Side-chain substitutions in a minibinder against a Campylobacter autotransporter

The target is a Campylobacter autotransporter outer membrane beta-barrel domain-containing protein.

Target sequence: MARVYGSYVYDFQAKKALGDEDDTTIKWNTHKFIIGADYTPTIAQDFKLILGGYTGYSRLNLKVSDKEDGTEKGNANGWILGAKIGGEYALDAHNAVEFGIKADRTDYGKIDKFELKDIKETNVGLYLGYTYKF

Starting binder sequence: DDDDFDDEKQVLKFLPFAAAATKAAIYNPYIDSVTLNIIPHPNKIVFKDKDGDDVTLFDPDGLGLGLDFHFALGVDPEEAERRLRRNLAEHQ

The predicted pose of the binder on its target:
Amino acid sequence: MARVYGSYVYDFQAKKALGDEDDTTIKWNTHKFIIGADYTPTIAQDFKLILGGYTGYSRLNLKVSDKEDGTEKGNANGWILGAKIGGEYALDAHNAVEFGIKADRTDYGKIDKFELKDIKETNVGLYLGYTYKF
Amino acid sequence: DDDDFDDEKQVLKFLPFAAAATKAAIYNPYIDSVTLNIIPHPNKIVFKDKDGDDVTLFDPDGLGLGLDFHFALGVDPEEAERRLRRNLAEHQ
Repeated sequence: MARVYGSYVYDFQAKKALGDEDDTTIKWNTHKFIIGADYTPTIAQDFKLILGGYTGYSRLNLKVSDKEDGTEKGNANGWILGAKIGGEYALDAHNAVEFGIKADRTDYGKIDKFELKDIKETNVGLYLGYTYKF
Repeated sequence: DDDDFDDEKQVLKFLPFAAAATKAAIYNPYIDSVTLNIIPHPNKIVFKDKDGDDVTLFDPDGLGLGLDFHFALGVDPEEAERRLRRNLAEHQ
């Protein structure tokens, strides 16, 4: 009725243009290393509830491109705190589908190169996965 | 380098790691499962610039996607006992 896990997460690149005429483009991605614990009671035939929390470490990569000043890169590291709620449906003894909602926050601090402070990340969203049970 | 911002190259680094971890899990009775998740959610980054003003980074036109590979240790006593029984039956 419980599990502890380790996880590696890669968040795909995202981007945003800033400035009065979109003179600056910022791109970012993250690599995350997570440890979590879940309460997984069986609440119906072949179905387990998933209720859990996790913490971890994230490396944020940031790329700032300006029309006149060119491109410059930086990074920050931060700690993660998050929670999830979902379900697992067993297809058979070895195969299951997992789904739910995750929410987390990561505090990165600062990137002196860009004079950025109090950098925080918030994620809220769905997840869908496949689990193989040995 | 631009490899840091090339999702395809980052995924190509990710896959060998996931495969190696899965192989290790086959030979480690304490690991009872592996999971690969797709996480389609937007991320949001907020920071203060040099003037102290809040800046928000959010990409509304792209779905935030991520790949999450995790492997779980058997702390469910019922599942741990079943796995132990299977291992004993298969390996004497």

All structures and binding changes here are computed, not measured.

The first variant puts leucine in place of the binder's Asp7, a helix residue that hydrogen-bonds to the target's Tyr10 and Gln13 and lies against Phe12. In the model, this seems to leave affinity intact, so the starting design remains the incumbent, the best so far. Leucine keeps only the Phe12 contact, suggesting that the aspartate's hydrogen bonds are dispensable.

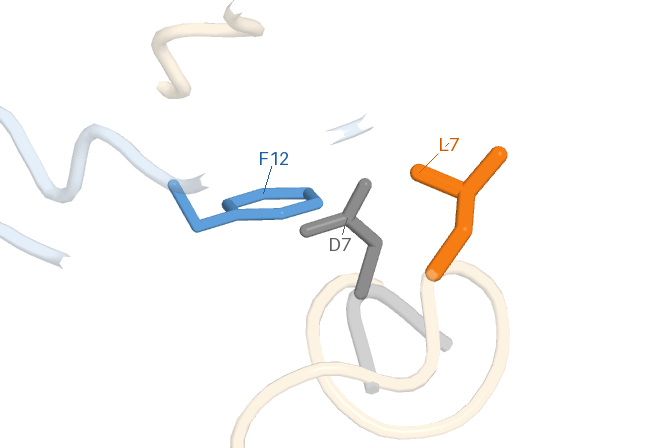
Leucine in place of Asp7 near target Phe12, with the old side chain gray, the new one orange and target residues blue. The close-ups each come from a single predicted structure, whose polar contacts are dashed; the text follows the consensus of the predictions, so the two can differ.

Next, asparagine replaces Phe17, which rests on the target's Tyr8, and proline replaces Asp59, which grazes its Ala14, Lys15 and Trp28. If you make both substitutions, predicted binding stays put. Asn17 loses touch with the target, while the Pro59 backbone hydrogen-bonds to target Lys16. A loss and a gain may cancel.

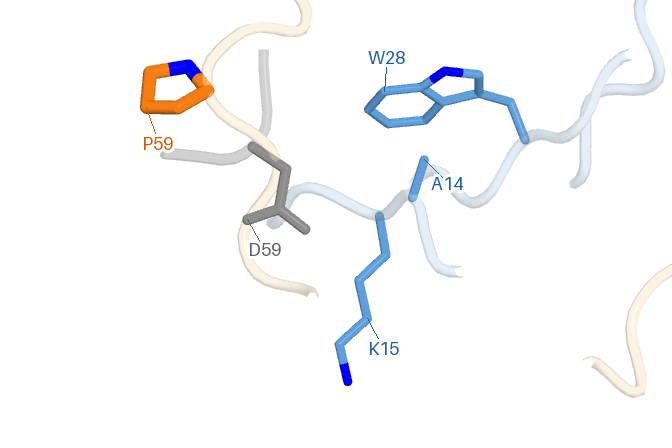
Proline in place of Asp59, with target Ala14, Lys15 and Trp28.

Arginine takes the place of Lys50, a loop residue that touches the target's Glu115 and pairs with its backbone. The variant's predicted affinity probably stays level with the incumbent's. Arginine forms a salt bridge to that glutamate but loses the backbone bond, perhaps an even trade.

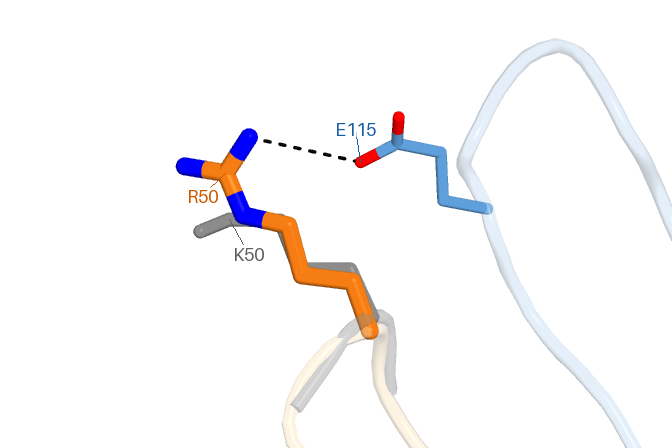
Arginine in place of Lys50, with target Glu115.

Glycine replaces Ala25, a helix residue against the target's terminal Phe134. The calculations indicate that this is neutral toward complex formation. Glycine scarcely reaches the ring, but the binder's Ile31 now meets it and may compensate.

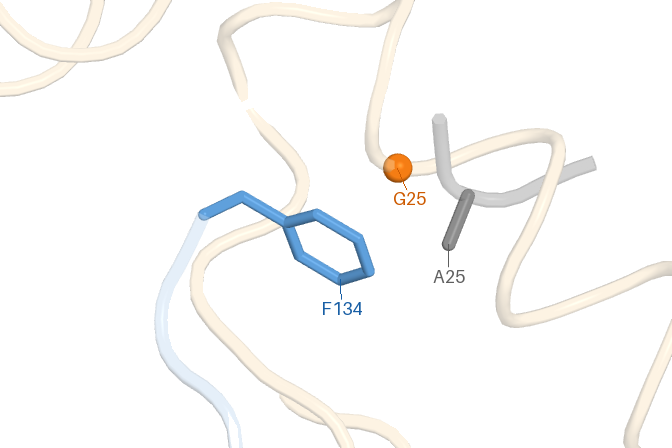
Glycine in place of Ala25, with target Phe134.

Serine replaces Thr35, which sits in the binder's first strand, touching and hydrogen-bonding to the target's Thr131. Carrying serine, the modelled complex appears as stable as the incumbent's. Both contacts survive, so threonine's methyl group probably adds little.

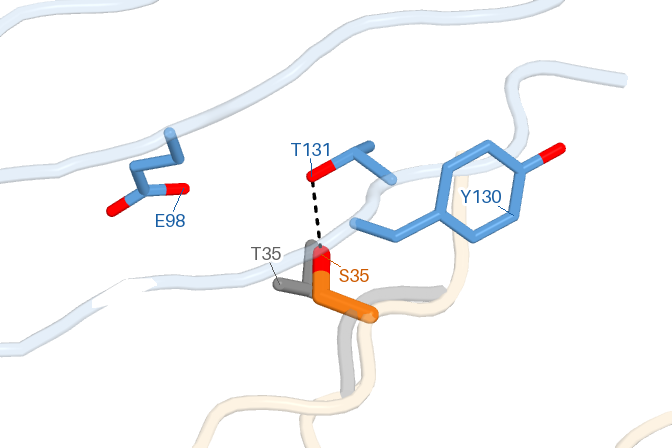
Serine in place of Thr35, with target Glu98, Tyr130 and Thr131.

Valine replaces Ile31, a loop residue that brushes the target's Phe134, and glutamate replaces Pro77, which has no lasting target contact. With both installed, the binder is expected to prove equivalent. Val31 settles against the phenylalanine and Glu77 stays clear of the interface, apparently too small a change to matter.

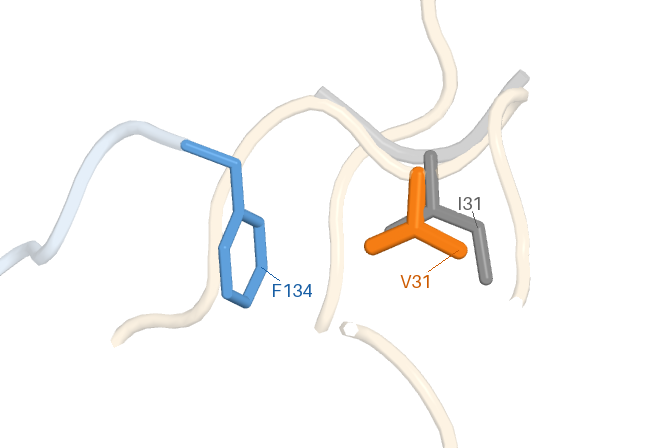
Valine in place of Ile31, with target Phe134.

Arginine replaces His41, which lies against the target's Asn123 and Gly125, and tyrosine replaces Arg83, which touches its Phe134. The pair seems to preserve predicted affinity. Arg41 only skims target Asp11 and Asn123, Tyr83 makes no lasting contact, and the binder's Arg86 loses its hydrogen bond to Phe134. The original contacts may therefore contribute little.

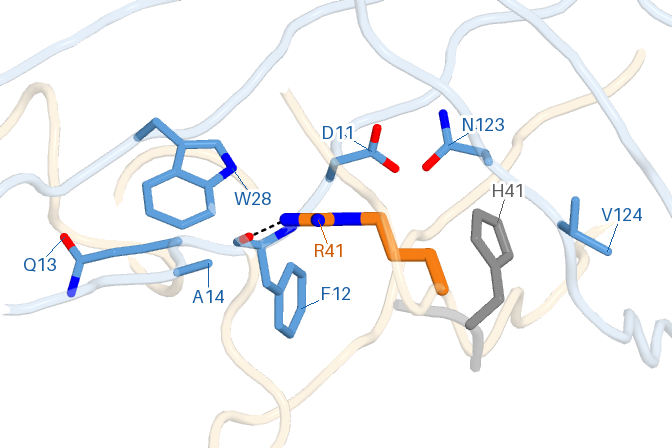
Arginine in place of His41, with nearby target residues including Asp11 and Asn123.

Isoleucine replaces Val34, which pairs with the backbone of the target's Tyr132 and touches Phe134, while phenylalanine replaces Leu67, backbone partner of target Tyr10. If you make these substitutions, computed binding holds steady. The old contacts persist, and Phe67 also reaches target Phe12. Strand pairing runs through the main chain, which likely explains the tolerance for larger hydrophobic groups.

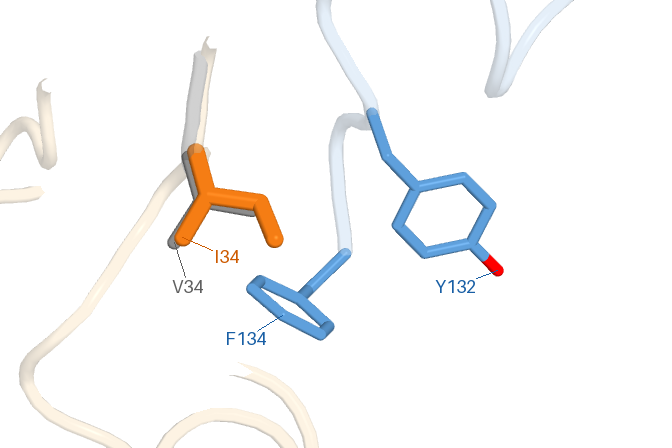
Isoleucine in place of Val34, with target Tyr132 and Phe134.

Serines now replace both Thr35, neighbor of the target's Thr131, and Asp59, loosely beside its Ala14, Lys15 and Trp28. This variant's modelled affinity probably matches the incumbent's. Ser35 again keeps threonine's contacts, and Ser59 touches target Gln13 without evident benefit.

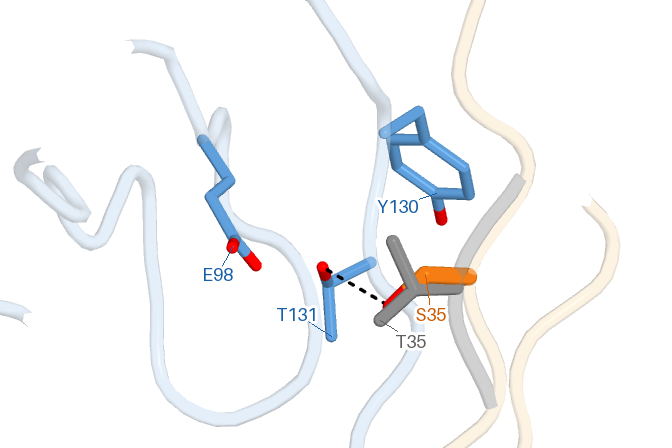
Serine in place of Thr35, with target Glu98, Tyr130 and Thr131.

Glutamine replaces Phe58, a second-strand residue in glancing contact with the target's Lys16 and Trp28. The calculations show no clear effect on complex formation. Glutamine is equally peripheral, so the ring was probably doing little at the interface.

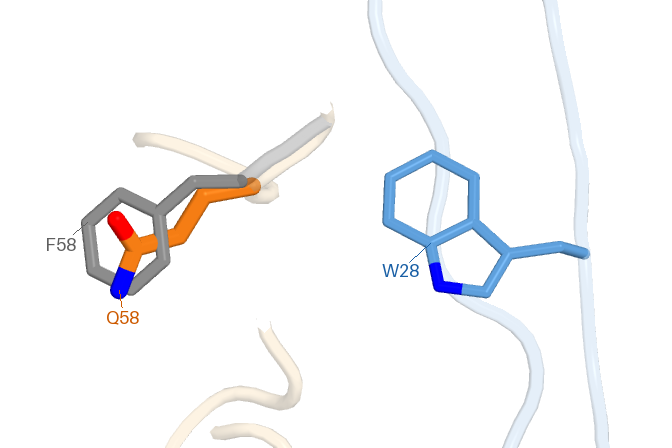
Glutamine in place of Phe58, with target Trp28.

Valine replaces Lys50, beside the target's Glu115, and methionine replaces Phe69, whose backbone bonds to its Ser7 and Tyr8. Carrying both, the complex is predicted to be about as stable as before. Val50 still touches the glutamate, though without the backbone bond, and Met69 keeps the main-chain links. Neither the charge nor the ring appears essential.

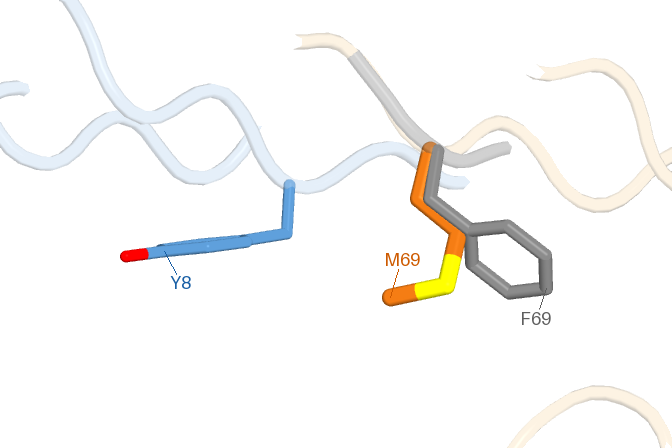
Methionine in place of Phe69, with target Tyr8.

Valine replaces Ser33, which lies against the target's Lys133, and asparagine replaces Phe71, backbone partner of its Gly6. With these installed, the binder is expected to prove inferior, and the starting design stays the incumbent. Val33 leaves the lysine and only grazes target Tyr132 and Phe134. Asn71 keeps its pairing, but packing is lost elsewhere, including between binder Val11 and target Phe12. Asparagine is more polar than phenylalanine and a poorer strand former, which may matter, although either substitution could be responsible.

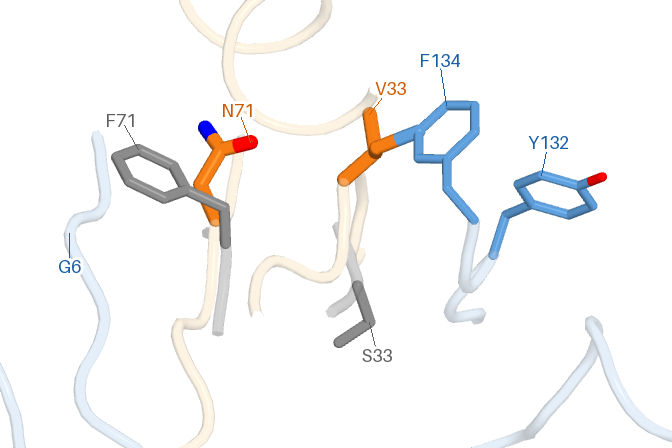
Valine and asparagine in place of Ser33 and Phe71, with target Gly6, Tyr132 and Phe134.

Proline replaces Asp7, the helix residue beside the target's Tyr10, Phe12 and Gln13, and phenylalanine replaces His70, a third-strand residue against its Tyr5 and Ser7. Together they seem to enhance predicted affinity, and this variant becomes the incumbent. Pro7 touches only Phe12, as leucine did. Phe70 keeps histidine's partners and also reaches target Arg3. A more hydrophobic ring may suit the tyrosine and the long arginine side chain, and proline may steady the start of the helix, but their shares cannot be separated.

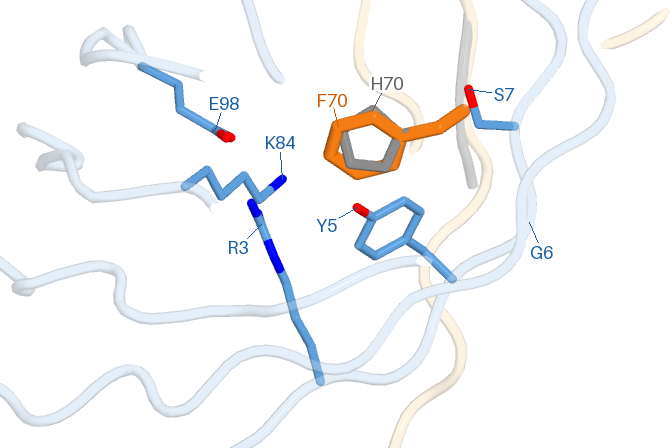
Phenylalanine in place of His70, with nearby target residues including Arg3, Tyr5 and Ser7.

On that background, valine replaces Pro42, a first-strand residue that hardly meets the target's Val124, and isoleucine replaces Leu63, backbone partner of its Ala14. If you make both substitutions, predicted binding goes up, and both are carried forward. Ile63 keeps leucine's pairing. Val42 now pairs with target Val124, while the binder's Pro40 pairs with Leu126 and its Asn43 hydrogen-bonds to Glu121. Proline lacks the amide hydrogen that strand pairing uses, so valine plausibly closes a gap in the shared sheet, though it is not tested alone.

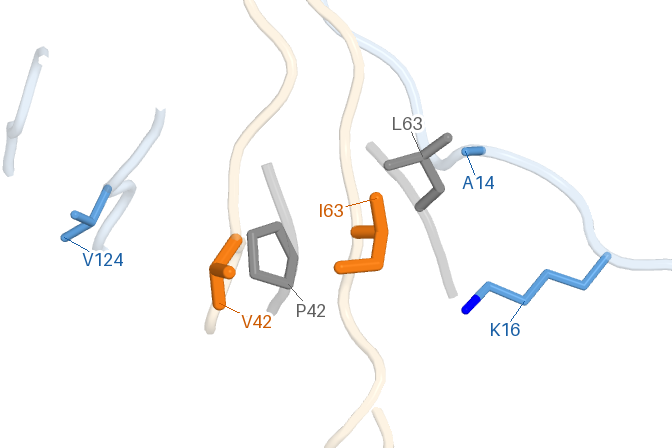
Isoleucine and valine in place of Leu63 and Pro42, with target Ala14, Lys16 and Val124.

Serine replaces Lys48, which pairs with the backbone of the target's Lys117 and touches both it and Asp118. The variant's computed affinity probably stays level with the incumbent's. Serine gives up the aspartate contact but keeps the rest, suggesting that the main chain matters more than the charge.

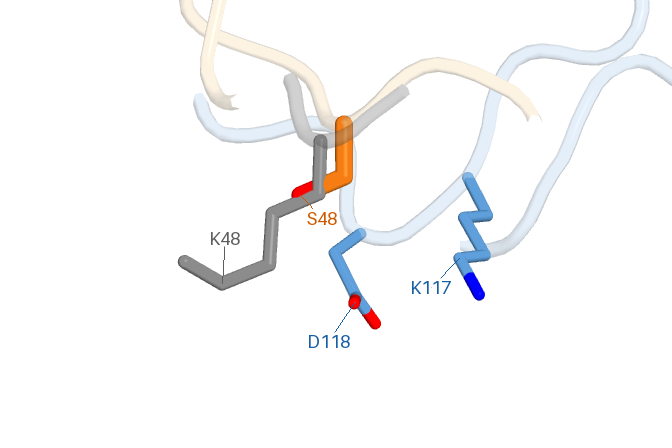
Serine in place of Lys48, with target Lys117 and Asp118.

Valine replaces Leu65, which pairs with and rests against the target's Phe12, and tyrosine replaces Arg86, which in the starting design hydrogen-bonds to its Phe134. The calculations find the pair neutral toward complex formation. Val65 keeps both interactions and Tyr86 holds none, so a smaller hydrophobic group apparently suffices at 65.

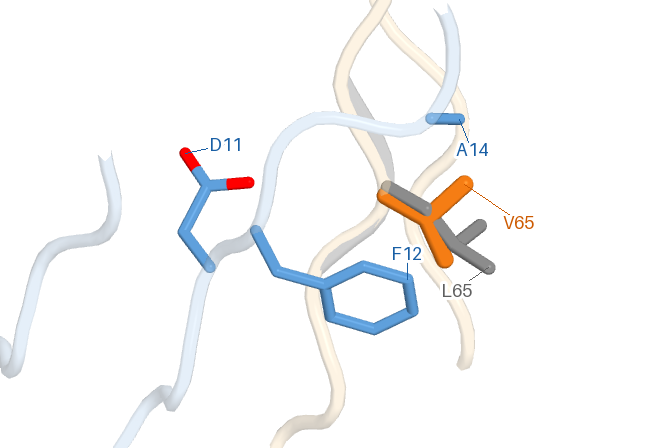
Valine in place of Leu65, with target Asp11, Phe12 and Ala14.

Tryptophan replaces Asp1, at the tip of the binder's acidic tail, which in the incumbent only brushes the target's Lys73. Carrying tryptophan, the modelled complex appears less stable, and the substitution is dropped. The ring lies against target Asn61 and Lys73, while binder His41 loses contact with target Asp11. Removing a negative charge near lysines may cost more than a large ring recovers on this polar patch.

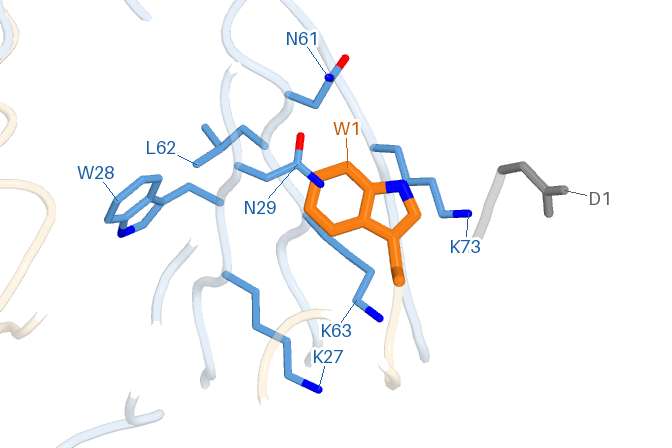
Tryptophan in place of Asp1, with nearby target residues including Asn61, Lys63 and Lys73.

Serine, this time alone, replaces Asp59, which has no lasting target contact in the incumbent. With serine installed, the binder is predicted to prove superior, and it becomes the incumbent. Ser59 lies against the target's Trp28, binder Ile39 meets target Val9, and packing along the first strand shifts from Asn37 to Thr35. A small uncharged group may fit beside the tryptophan better than a carboxylate. Serine here brought no gain in the earlier pairing with Ser35, so the benefit likely depends on the surrounding sequence.

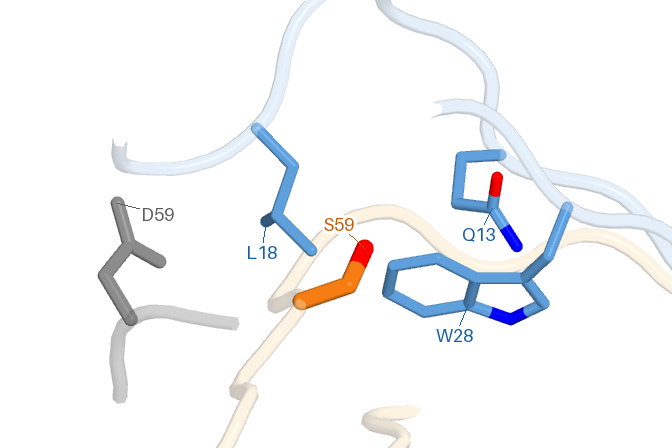
Serine in place of Asp59, with target Gln13, Leu18 and Trp28.

Leucine replaces Arg86, a helix residue now only grazing the target's Phe134. This seems to leave predicted affinity unchanged, and the incumbent stands. Like tyrosine before it, leucine makes no lasting contact, suggesting that this position is marginal to recognition.

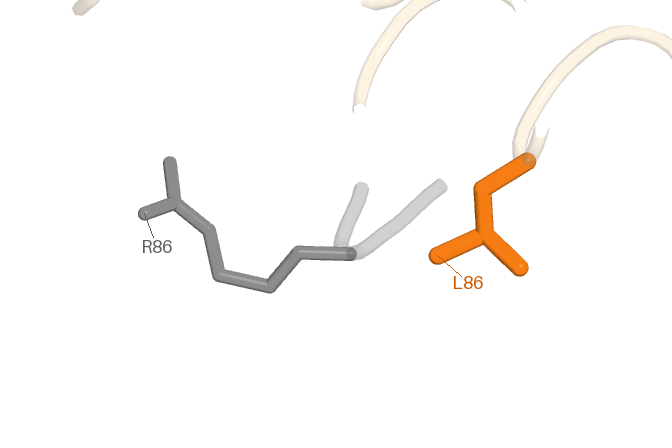
Leucine in place of Arg86, with no target residue close enough to be drawn.

The best design carries Pro7, Val42, Ser59, Ile63 and Phe70, and its predicted binding is far better than that of the starting design.

Final binder sequence: DDDDFDPEKQVLKFLPFAAAATKAAIYNPYIDSVTLNIIPHVNKIVFKDKDGDDVTLFSPDGIGLGLDFFFALGVDPEEAERRLRRNLAEHQ

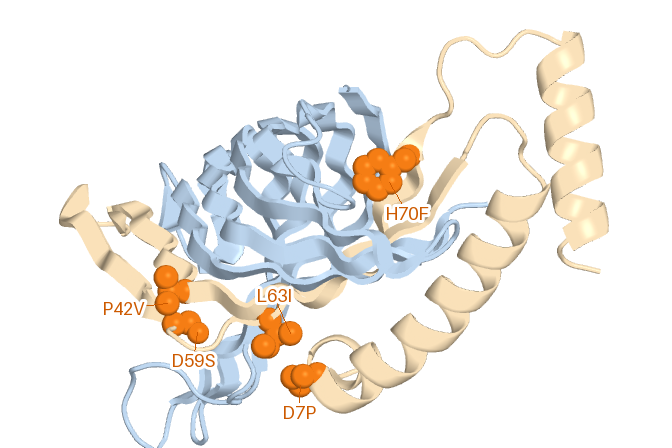
The final complex, with the target pale blue, the binder pale orange and the side chains that differ from the start as orange spheres.

The predictions favor a binder that pairs with both edges of the target's sheet. Binder residues 32 to 50 run along the target from Phe134 to Glu115, and residues 61 to 71 run from Ala14 to Val4. The latter pairing sits two residues away from its starting register in the final model, so exact partners there are less certain. Along these strands, main-chain bonds appear to matter more than many of the side chains: similar hydrophobic residues are accepted at 34, 65, 67 and 69, serine or threonine serves at 35, and positive charge is optional at 48 and 50.

The favored side chains are a strand former such as valine at 42, phenylalanine at 70 against target Arg3 and Tyr5, and a small neutral residue at 59 beside target Trp28. Proline at 7 and isoleucine at 63, both finally against target Phe12, accompany the gains, but only Ser59 is shown to help as a single substitution. The predictions argue against a proline that interrupts pairing at 42, against trading the terminal aspartate for tryptophan, and against combining valine at 33 with asparagine at 71.